# Nanobody substitutions against a Death-on-curing family protein

The target was a bacterial protein of the Death-on-curing family.

Target sequence: MTLAPVFLTLEQVLEAHREQLSLFGGSDGVRDQGLLDAALAMPRAGFGGQFAHEDIPAMAAAYLFHIVKNHPFFDGNKRVGADVALIFLALNGLKSLLTNEELVSLTLGVAEGRTSKKDATETLRRKTRRLRRGRKRP

Starting nanobody (VHH), numbered sequentially along the chain: EVQLVESGGGLVQPGGSLRLSCAASGFSFIISIMSWVRQAPGKGLEWIGRIYLQGDADYNPSLKSLVTISRDNSKNTLYLQMNSLRAEDTATYYCARENFMTKLLVYWGQGTTVTVSS

Predicted structure:
């Protein structure tokens, strides 16, 4: 039996957005609900019982890419895209190994059109590891 | 409204054990990284550790052998187990929600005080 991915709800994404605004400021609100809904549909997209994104890192990259590119919020789109991708990894038992600098660089590359969804996917595949419940680490 | 409420503090003998609780409301606890931090009287903040959504935890290396962080997502509750307590563990203990990306602590509780004394 294969475990199904756990996806974020709209409400959880909106919580992430409010948190980014509380930390960094900016104009509150959803600029385009349709573009938000479209971005959030992409990680789970599929046909015939198969996901279009073949593994958890690919789905995380889809969150990052489509939130950033669809620009559904007035402010905080890059930060929300990155934050939601990390949350999605953790919901599915993975942890990002990207440094803050690497995450910023990845996110800016997506925003500026220099980093494809495939490139983001490959980066996340290289830079994740499995979490274990209750494990102590330095 | 976000609320974090610590409890379980009090007076404890050296060598004793204590479990602190942090009740969370007003946000999605099950998707949150949670941290414990303490502040001894007259000292700065000292990070104890964090716990991820599914129970994996990172600890301050200097405290790793003394503490265990756990969570019960069905009760929206975070725990800190402390063992072999010493006078220097006297502090106010806070729980906080940690932002995934920045690691900044966003929402803080009011704290619960632990006093370790003979």

Every structure described here, and every gain, loss or lack of change in binding, was computed rather than measured.

## Y59R/R97P/F100H/T102S

Y59R/R97P/F100H/T102S weakened predicted binding relative to the starting design. Beforehand, binder Y59 in CDR2 lay against target K136. In CDR3, R97 formed a salt bridge with target E19, F100 covered target L86, I87 and A90, and T102 met target F24. The mutant could not be placed reliably, so its contacts were unknown. Losing a charge pair and putting polar histidine on a hydrophobic patch were plausible costs.

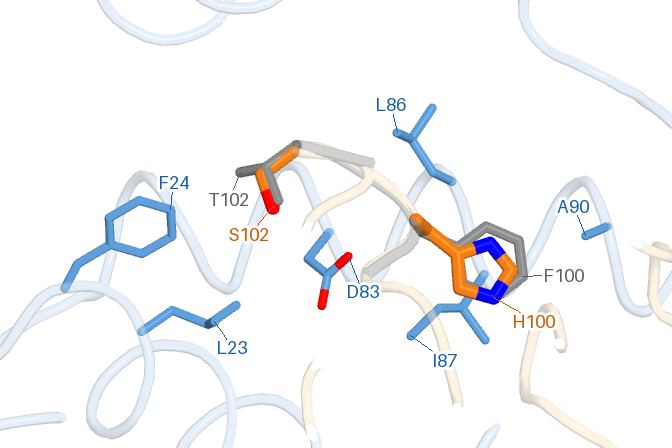
F100H and T102S, with old side chains in gray, new ones in orange, and target residues including F24, L86, I87 and A90 in blue. Dashes in these pictures mark polar contacts in a single prediction; the text follows the consensus of the predictions, so the two can differ.

## Y52V

Y52V was evaluated for its effect on binding, and the prediction was strongly unfavorable. The CDR2 tyrosine had rested against target K95 and hydrogen-bonded to it. No dependable bound structure emerged for the mutant, but valine is short and has no hydroxyl, so it probably could replace neither interaction.

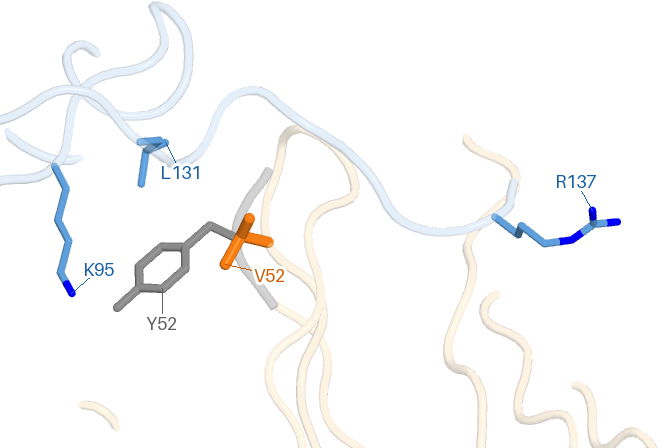
Y52V with target K95, L131 and R137.

## F27Y/S28D/L53V/L104Y

F27Y/S28D/L53V/L104Y was expected to leave the nanobody binding less tightly. In CDR1, F27 had grazed target E15, while S28 hydrogen-bonded to it through both backbone and side chain. Binder L53 had contacted target A90 and L91, and binder L104 had contacted target L23. Aspartate at position 28 may have repelled the target glutamate, but the mutant's position on the target was uncertain and no substitution could be singled out.

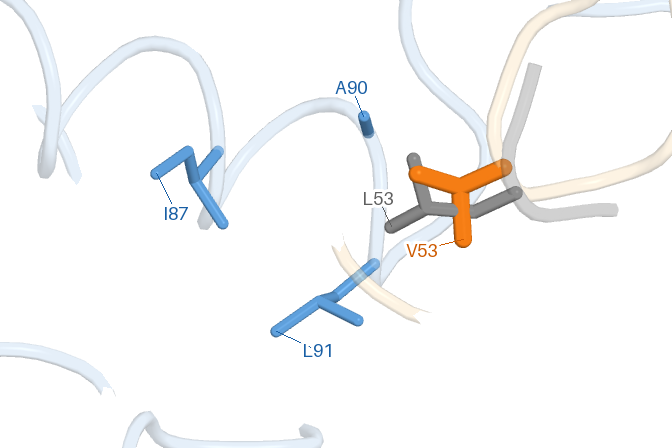
L53V with target I87, A90 and L91.

## Y52W

With Y52W, predicted binding moved sharply upward. Tryptophan gave up the hydrogen bond to target K95 but still lay against that residue, and it also reached target A90 and L131. Elsewhere, binder D56 gained a hydrogen bond to the backbone of target R132, and binder S28 lost its side-chain bond to target E15. The broader ring probably buried enough nonpolar surface to outweigh the lost bonds. This mutant became the best design so far.

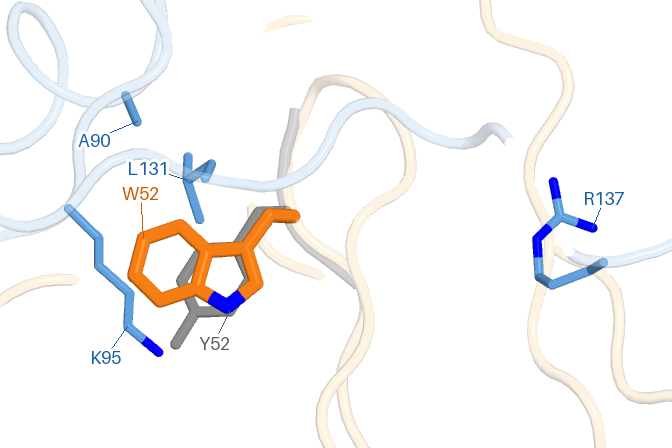
Y52W with target A90, K95, L131 and R137.

## F100Y

F100Y improved predicted binding and was carried forward with Y52W. Both the old and new rings in CDR3 sat on the helical patch of target L86, I87 and A90. Tyrosine preserved an aromatic face suited to these nonpolar side chains, but its hydroxyl had no identified partner, so the contacts did not explain the gain.

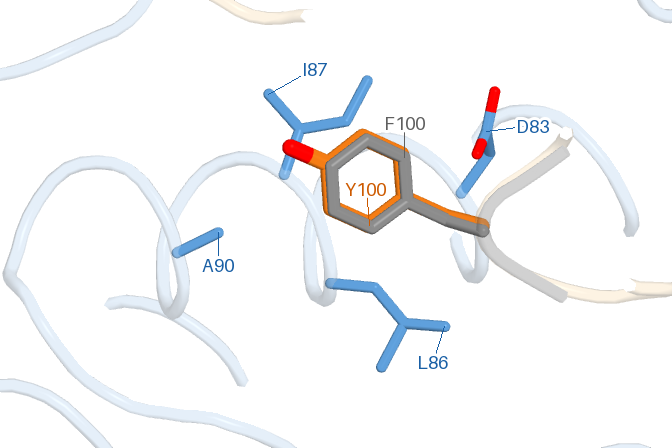
F100Y with target D83, L86, I87 and A90.

## M101T

When M101T was assessed, the predicted effect on binding was neutral. The CDR3 methionine had touched target R79, A82, D83 and L103. The shorter threonine lost target R79, picked up target L86 and retained the rest, apparently an even trade. The best design so far kept methionine.

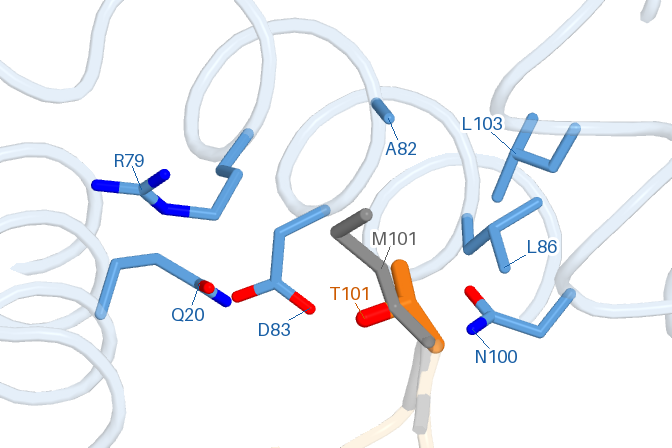
M101T with target R79, A82, D83, L86 and L103.

## I31L

I31L was predicted to leave the nanobody binding about as tightly, and it was not kept. Either isomer in CDR1 fitted against target Q12, I87 and L91, suggesting that branching mattered little here. Binder Q54, D58 and N99 lost their polar links to target G134, K95 and E19, respectively, with no evident net cost.

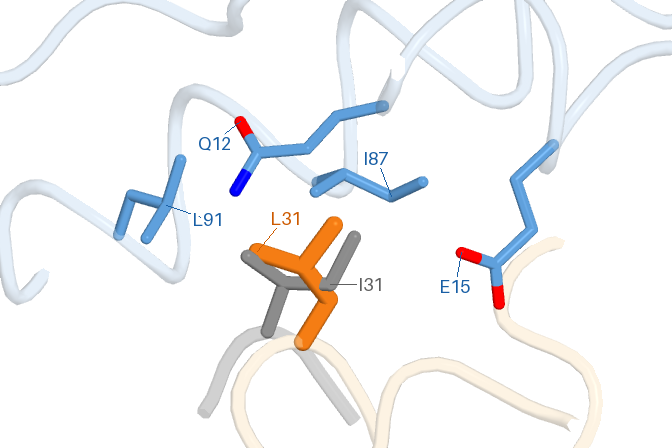
I31L with target Q12, E15, I87 and L91.

## I30S/D56V/N99D/V106A

For I30S/D56V/N99D/V106A, the direction of predicted binding was downward. Binder D56 had held target R132 by a salt bridge and a hydrogen bond to its backbone, whereas valine merely leaned on target L131 and R133. N99D lost a hydrogen bond to target E19, V106A reduced contact with target E19 and L23 to a light touch on the latter, and I30S gave up a marginal contact with target Q12.

Binder I31, Q54 and D58 also lost contacts. The decline may have reflected these losses together, and the mutant was set aside.

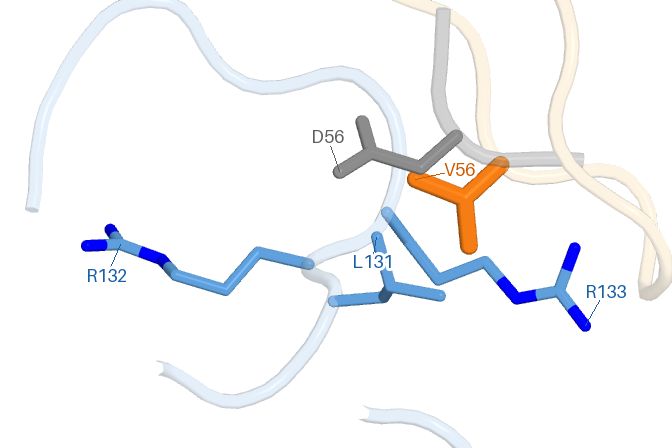
D56V with target L131, R132 and R133.

## L53P/Q54L/D56E/M101T

L53P/Q54L/D56E/M101T strengthened modelled binding, and all four substitutions entered the best design so far. In CDR2, P53 retained contact with target A90 and L91. Binder L54 kept the main-chain hydrogen bond with target G134 but lacked glutamine's bond to the backbone of target A90. Binder E56 preserved the aspartate's contacts and added a salt bridge to target R129 and a main-chain hydrogen bond with target R132.

In CDR3, T101 again exchanged target R79 for L86, and binder L104 left target L23. Glutamate's longer reach or proline's stiffening of the loop might have helped, but the gain could be assigned only to the combination.

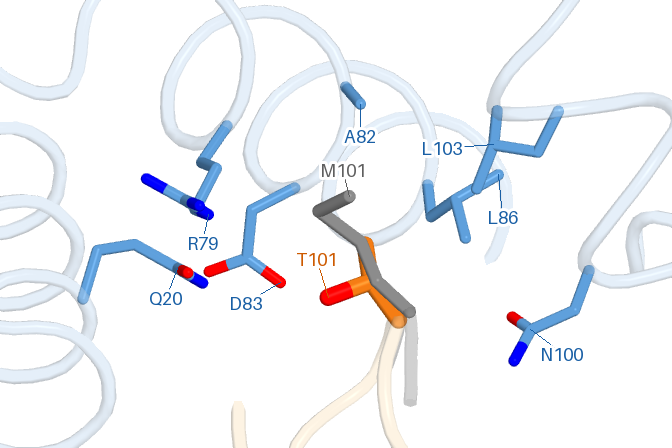
M101T with target residues including A82, D83, L86 and L103.

## S28G/L54F/N99H/T101N

The computed verdict on S28G/L54F/N99H/T101N was strongly unfavorable for binding. Binder F54 added contacts with target L91, G93 and R133, and binder H99 spread across target E19, L23, F24 and D83, hydrogen-bonding to target Q20 and D83. Binder N101 formed hydrogen bonds with target D83 and N100 but left target A82 and L86.

Meanwhile, S28G removed a hydrogen bond to target Q12, and binder P53 lost target L91. The added contacts did not account for the large drop. Crowding, or the cost of stripping water from polar groups, may have outweighed them.

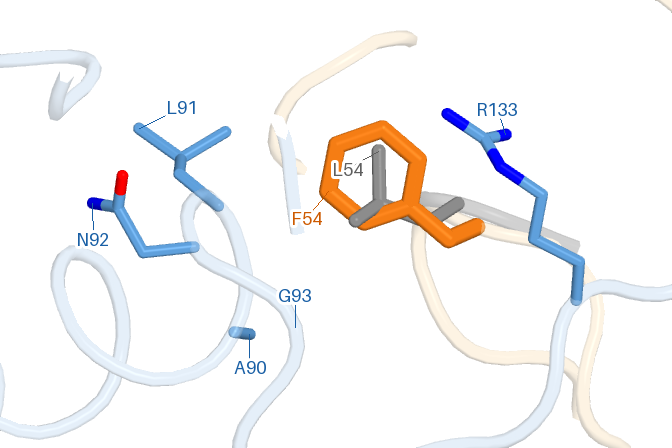
L54F with target A90, L91, N92, G93 and R133.

## W52S

By prediction, W52S left the nanobody holding the target less tightly. Where tryptophan had spanned target A90, K95 and L131, serine only brushed target L131. Binder R50 now sat close to the like-charged target K95, and binder E56 lost its main-chain pairing with target R132, although binder L54 gained contact with target L91. The small side chain probably left bare the surface that the ring had covered.

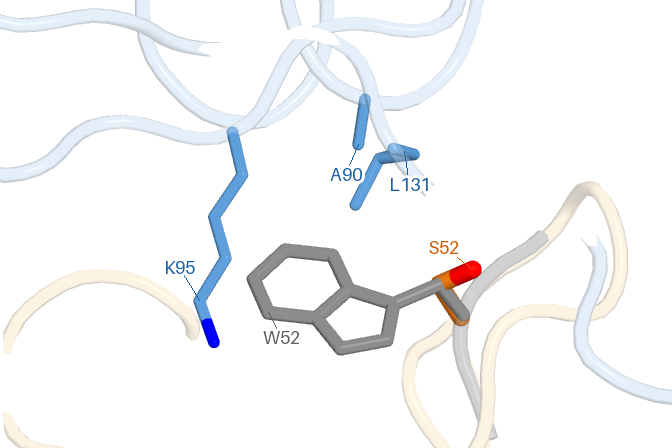
W52S with target A90, K95 and L131.

## P53I

P53I moved predicted binding in neither direction, so proline stayed. Isoleucine rested on target A90 and L91, as proline and leucine had. Binder E56 gained a salt bridge to target K95 but left target L131, binder L104 reached target L23 and F24, and binder W52 lost target A90. The site seemed to accept different aliphatic side chains without needing proline's rigidity.

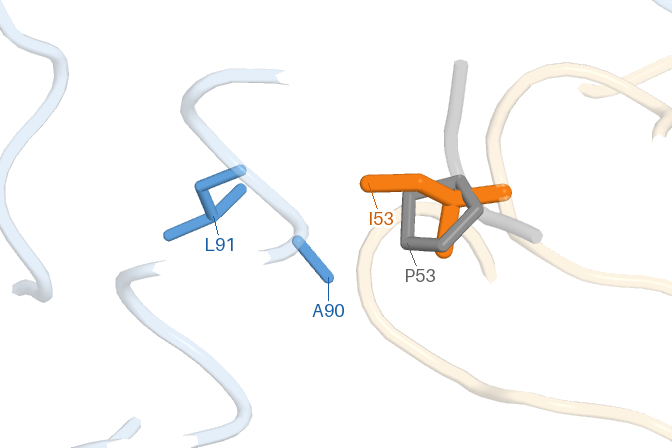
P53I with target A90 and L91.

## N99S

N99S had no appreciable effect on predicted binding and was not adopted. In the best design so far, this CDR3 asparagine lay against target L23 and no longer hydrogen-bonded to target E19. Serine made only glancing contact with both, suggesting that the asparagine had been contributing little.

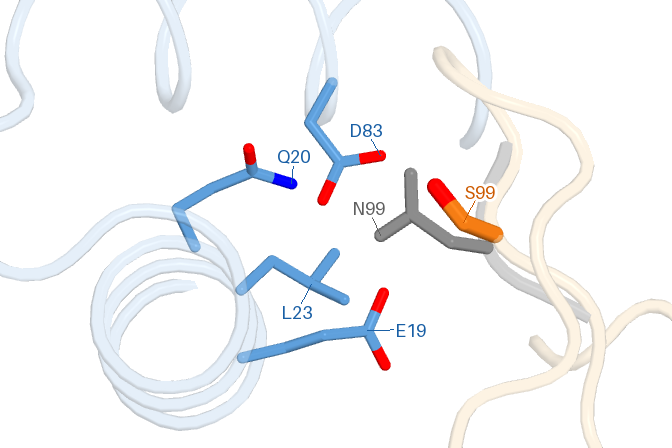
N99S with target E19, Q20, L23 and D83.

## V106W

On evaluation, V106W was predicted to be unfavorable for binding. Tryptophan at this CDR3 position met target E19 and L23 just as valine had, gaining no new partner. Binder R97 lost a salt bridge with target E15, and binder E56 lost its main-chain pairing with target R132. The extra bulk may have nudged the nanobody out of its earlier fit.

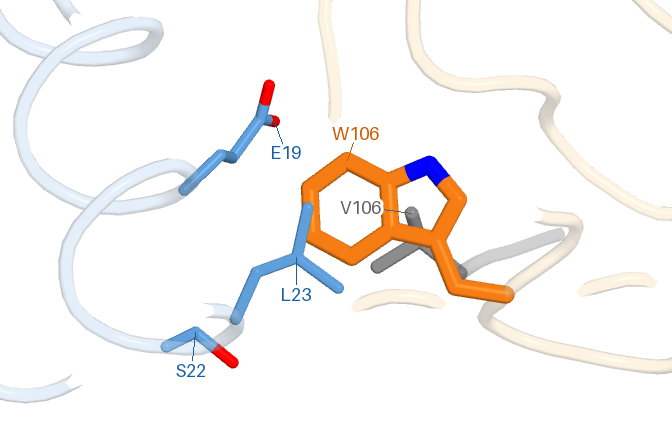
V106W with target E19, S22 and L23.

## W52D/L54W/N99S/Y100F

W52D/L54W/N99S/Y100F was expected to leave the nanobody binding far less tightly. Binder D52 scarcely reached target L131 and lost target A90 and K95. Binder W54 lay along target A90 to G93, L131 and R135 to P138, with hydrogen bonds to target A90 and R135, while binder E56 lost its bonds to the backbone of target R132.

Binder S99 skimmed target E19 and L23, and binder F100 stayed on target L86, I87 and A90. The single mutants pointed to the loss of W52, and perhaps Y100, as likely costs, though their shares here were not isolated.

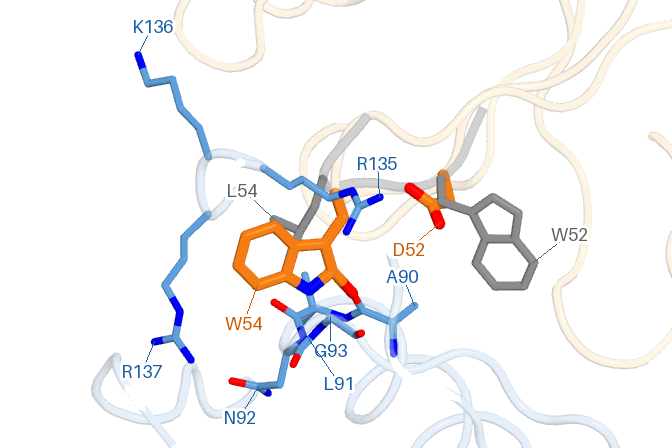
L54W and W52D with target A90, L91, N92, G93, R135, K136 and R137.

## E56D

Predicted binding stayed roughly level with E56D, and glutamate was retained. Aspartate still contacted target L131 and R132 and hydrogen-bonded to the latter's backbone. It lacked the salt bridges to target R129 and R132 and the main-chain pairing, and binder L54 lost its bond to target G134. These links apparently added little, perhaps because water competes well for polar groups on flexible segments.

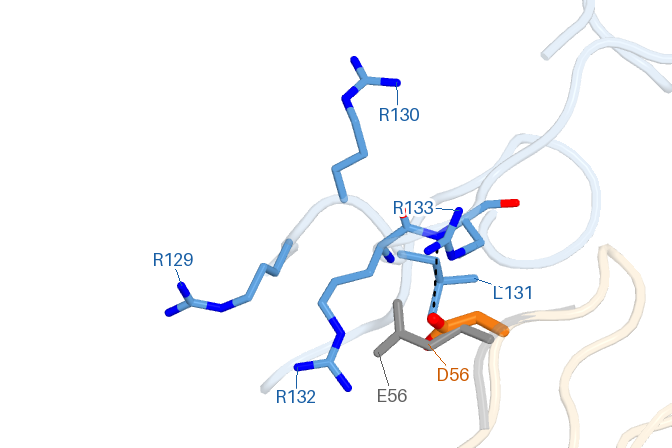
E56D with target R129, R130, L131, R132 and R133.

## N99K

N99K made essentially no difference to predicted binding and was not kept. Lysine maintained contact with target L23 and added salt bridges to target E19 and D83. However, binder S28 lost its hydrogen bond to target Q12, and binder E56 lost its salt bridge to target R129 and main-chain pairing with target R132. The positive charge suited its acidic neighbors, but gains and losses may have cancelled.

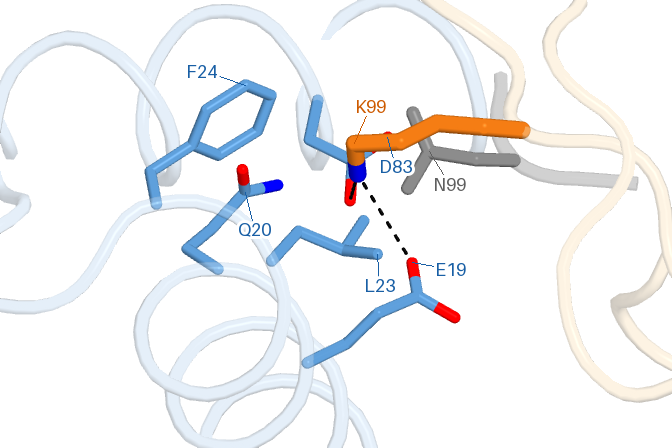
N99K with target E19, Q20, L23, F24 and D83.

## Y52W/L53P/Q54L/D56E/F100Y/M101T

The best design overall combined Y52W, F100Y and L53P/Q54L/D56E/M101T. It was predicted to bind far better than the starting nanobody, and its interface was modelled with confidence.

Final sequence: EVQLVESGGGLVQPGGSLRLSCAASGFSFIISIMSWVRQAPGKGLEWIGRIWPLGEADYNPSLKSLVTISRDNSKNTLYLQMNSLRAEDTATYYCARENYTTKLLVYWGQGTTVTVSS

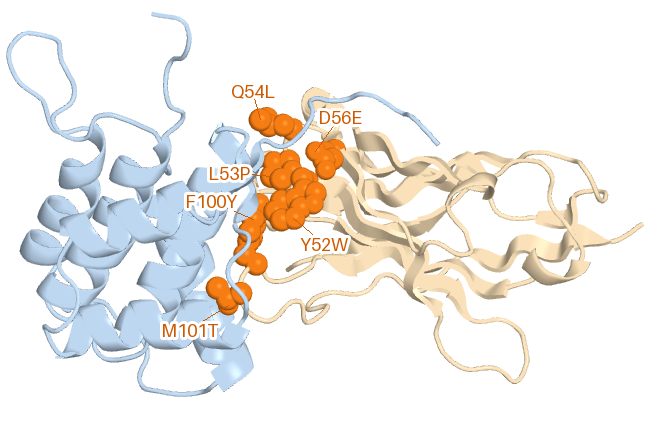
The whole final complex, with the target in pale blue, the binder in pale orange and the side chains that differ from the start as orange spheres.

## What the predictions favored

Above all, the predictions favored a large aromatic residue at binder position 52, against target A90, K95 and L131. Tryptophan did much better than tyrosine, while valine and serine were setbacks. At binder position 100, tyrosine was preferred to phenylalanine over target L86, I87 and A90. Aliphatic residues suited binder positions 31 and 53 beside target L91, and either methionine or threonine served at binder position 101.

Around these nonpolar contacts, the favored design matched the target's charges. Binder E56 and D58 faced target R129, R132 and K95, with aspartate about as good at position 56, and binder R97 faced target E15 and E19. Binder S28 hydrogen-bonded to target Q12 and E15, though neither it nor R97 was changed alone. Binder position 99 accepted asparagine, serine or lysine.

The predictions argued against shrinking binder position 52 or replacing the compact V106 with tryptophan. Aromatic residues at binder position 54 appeared only in combinations that fared much worse despite their added contacts, so they warranted caution.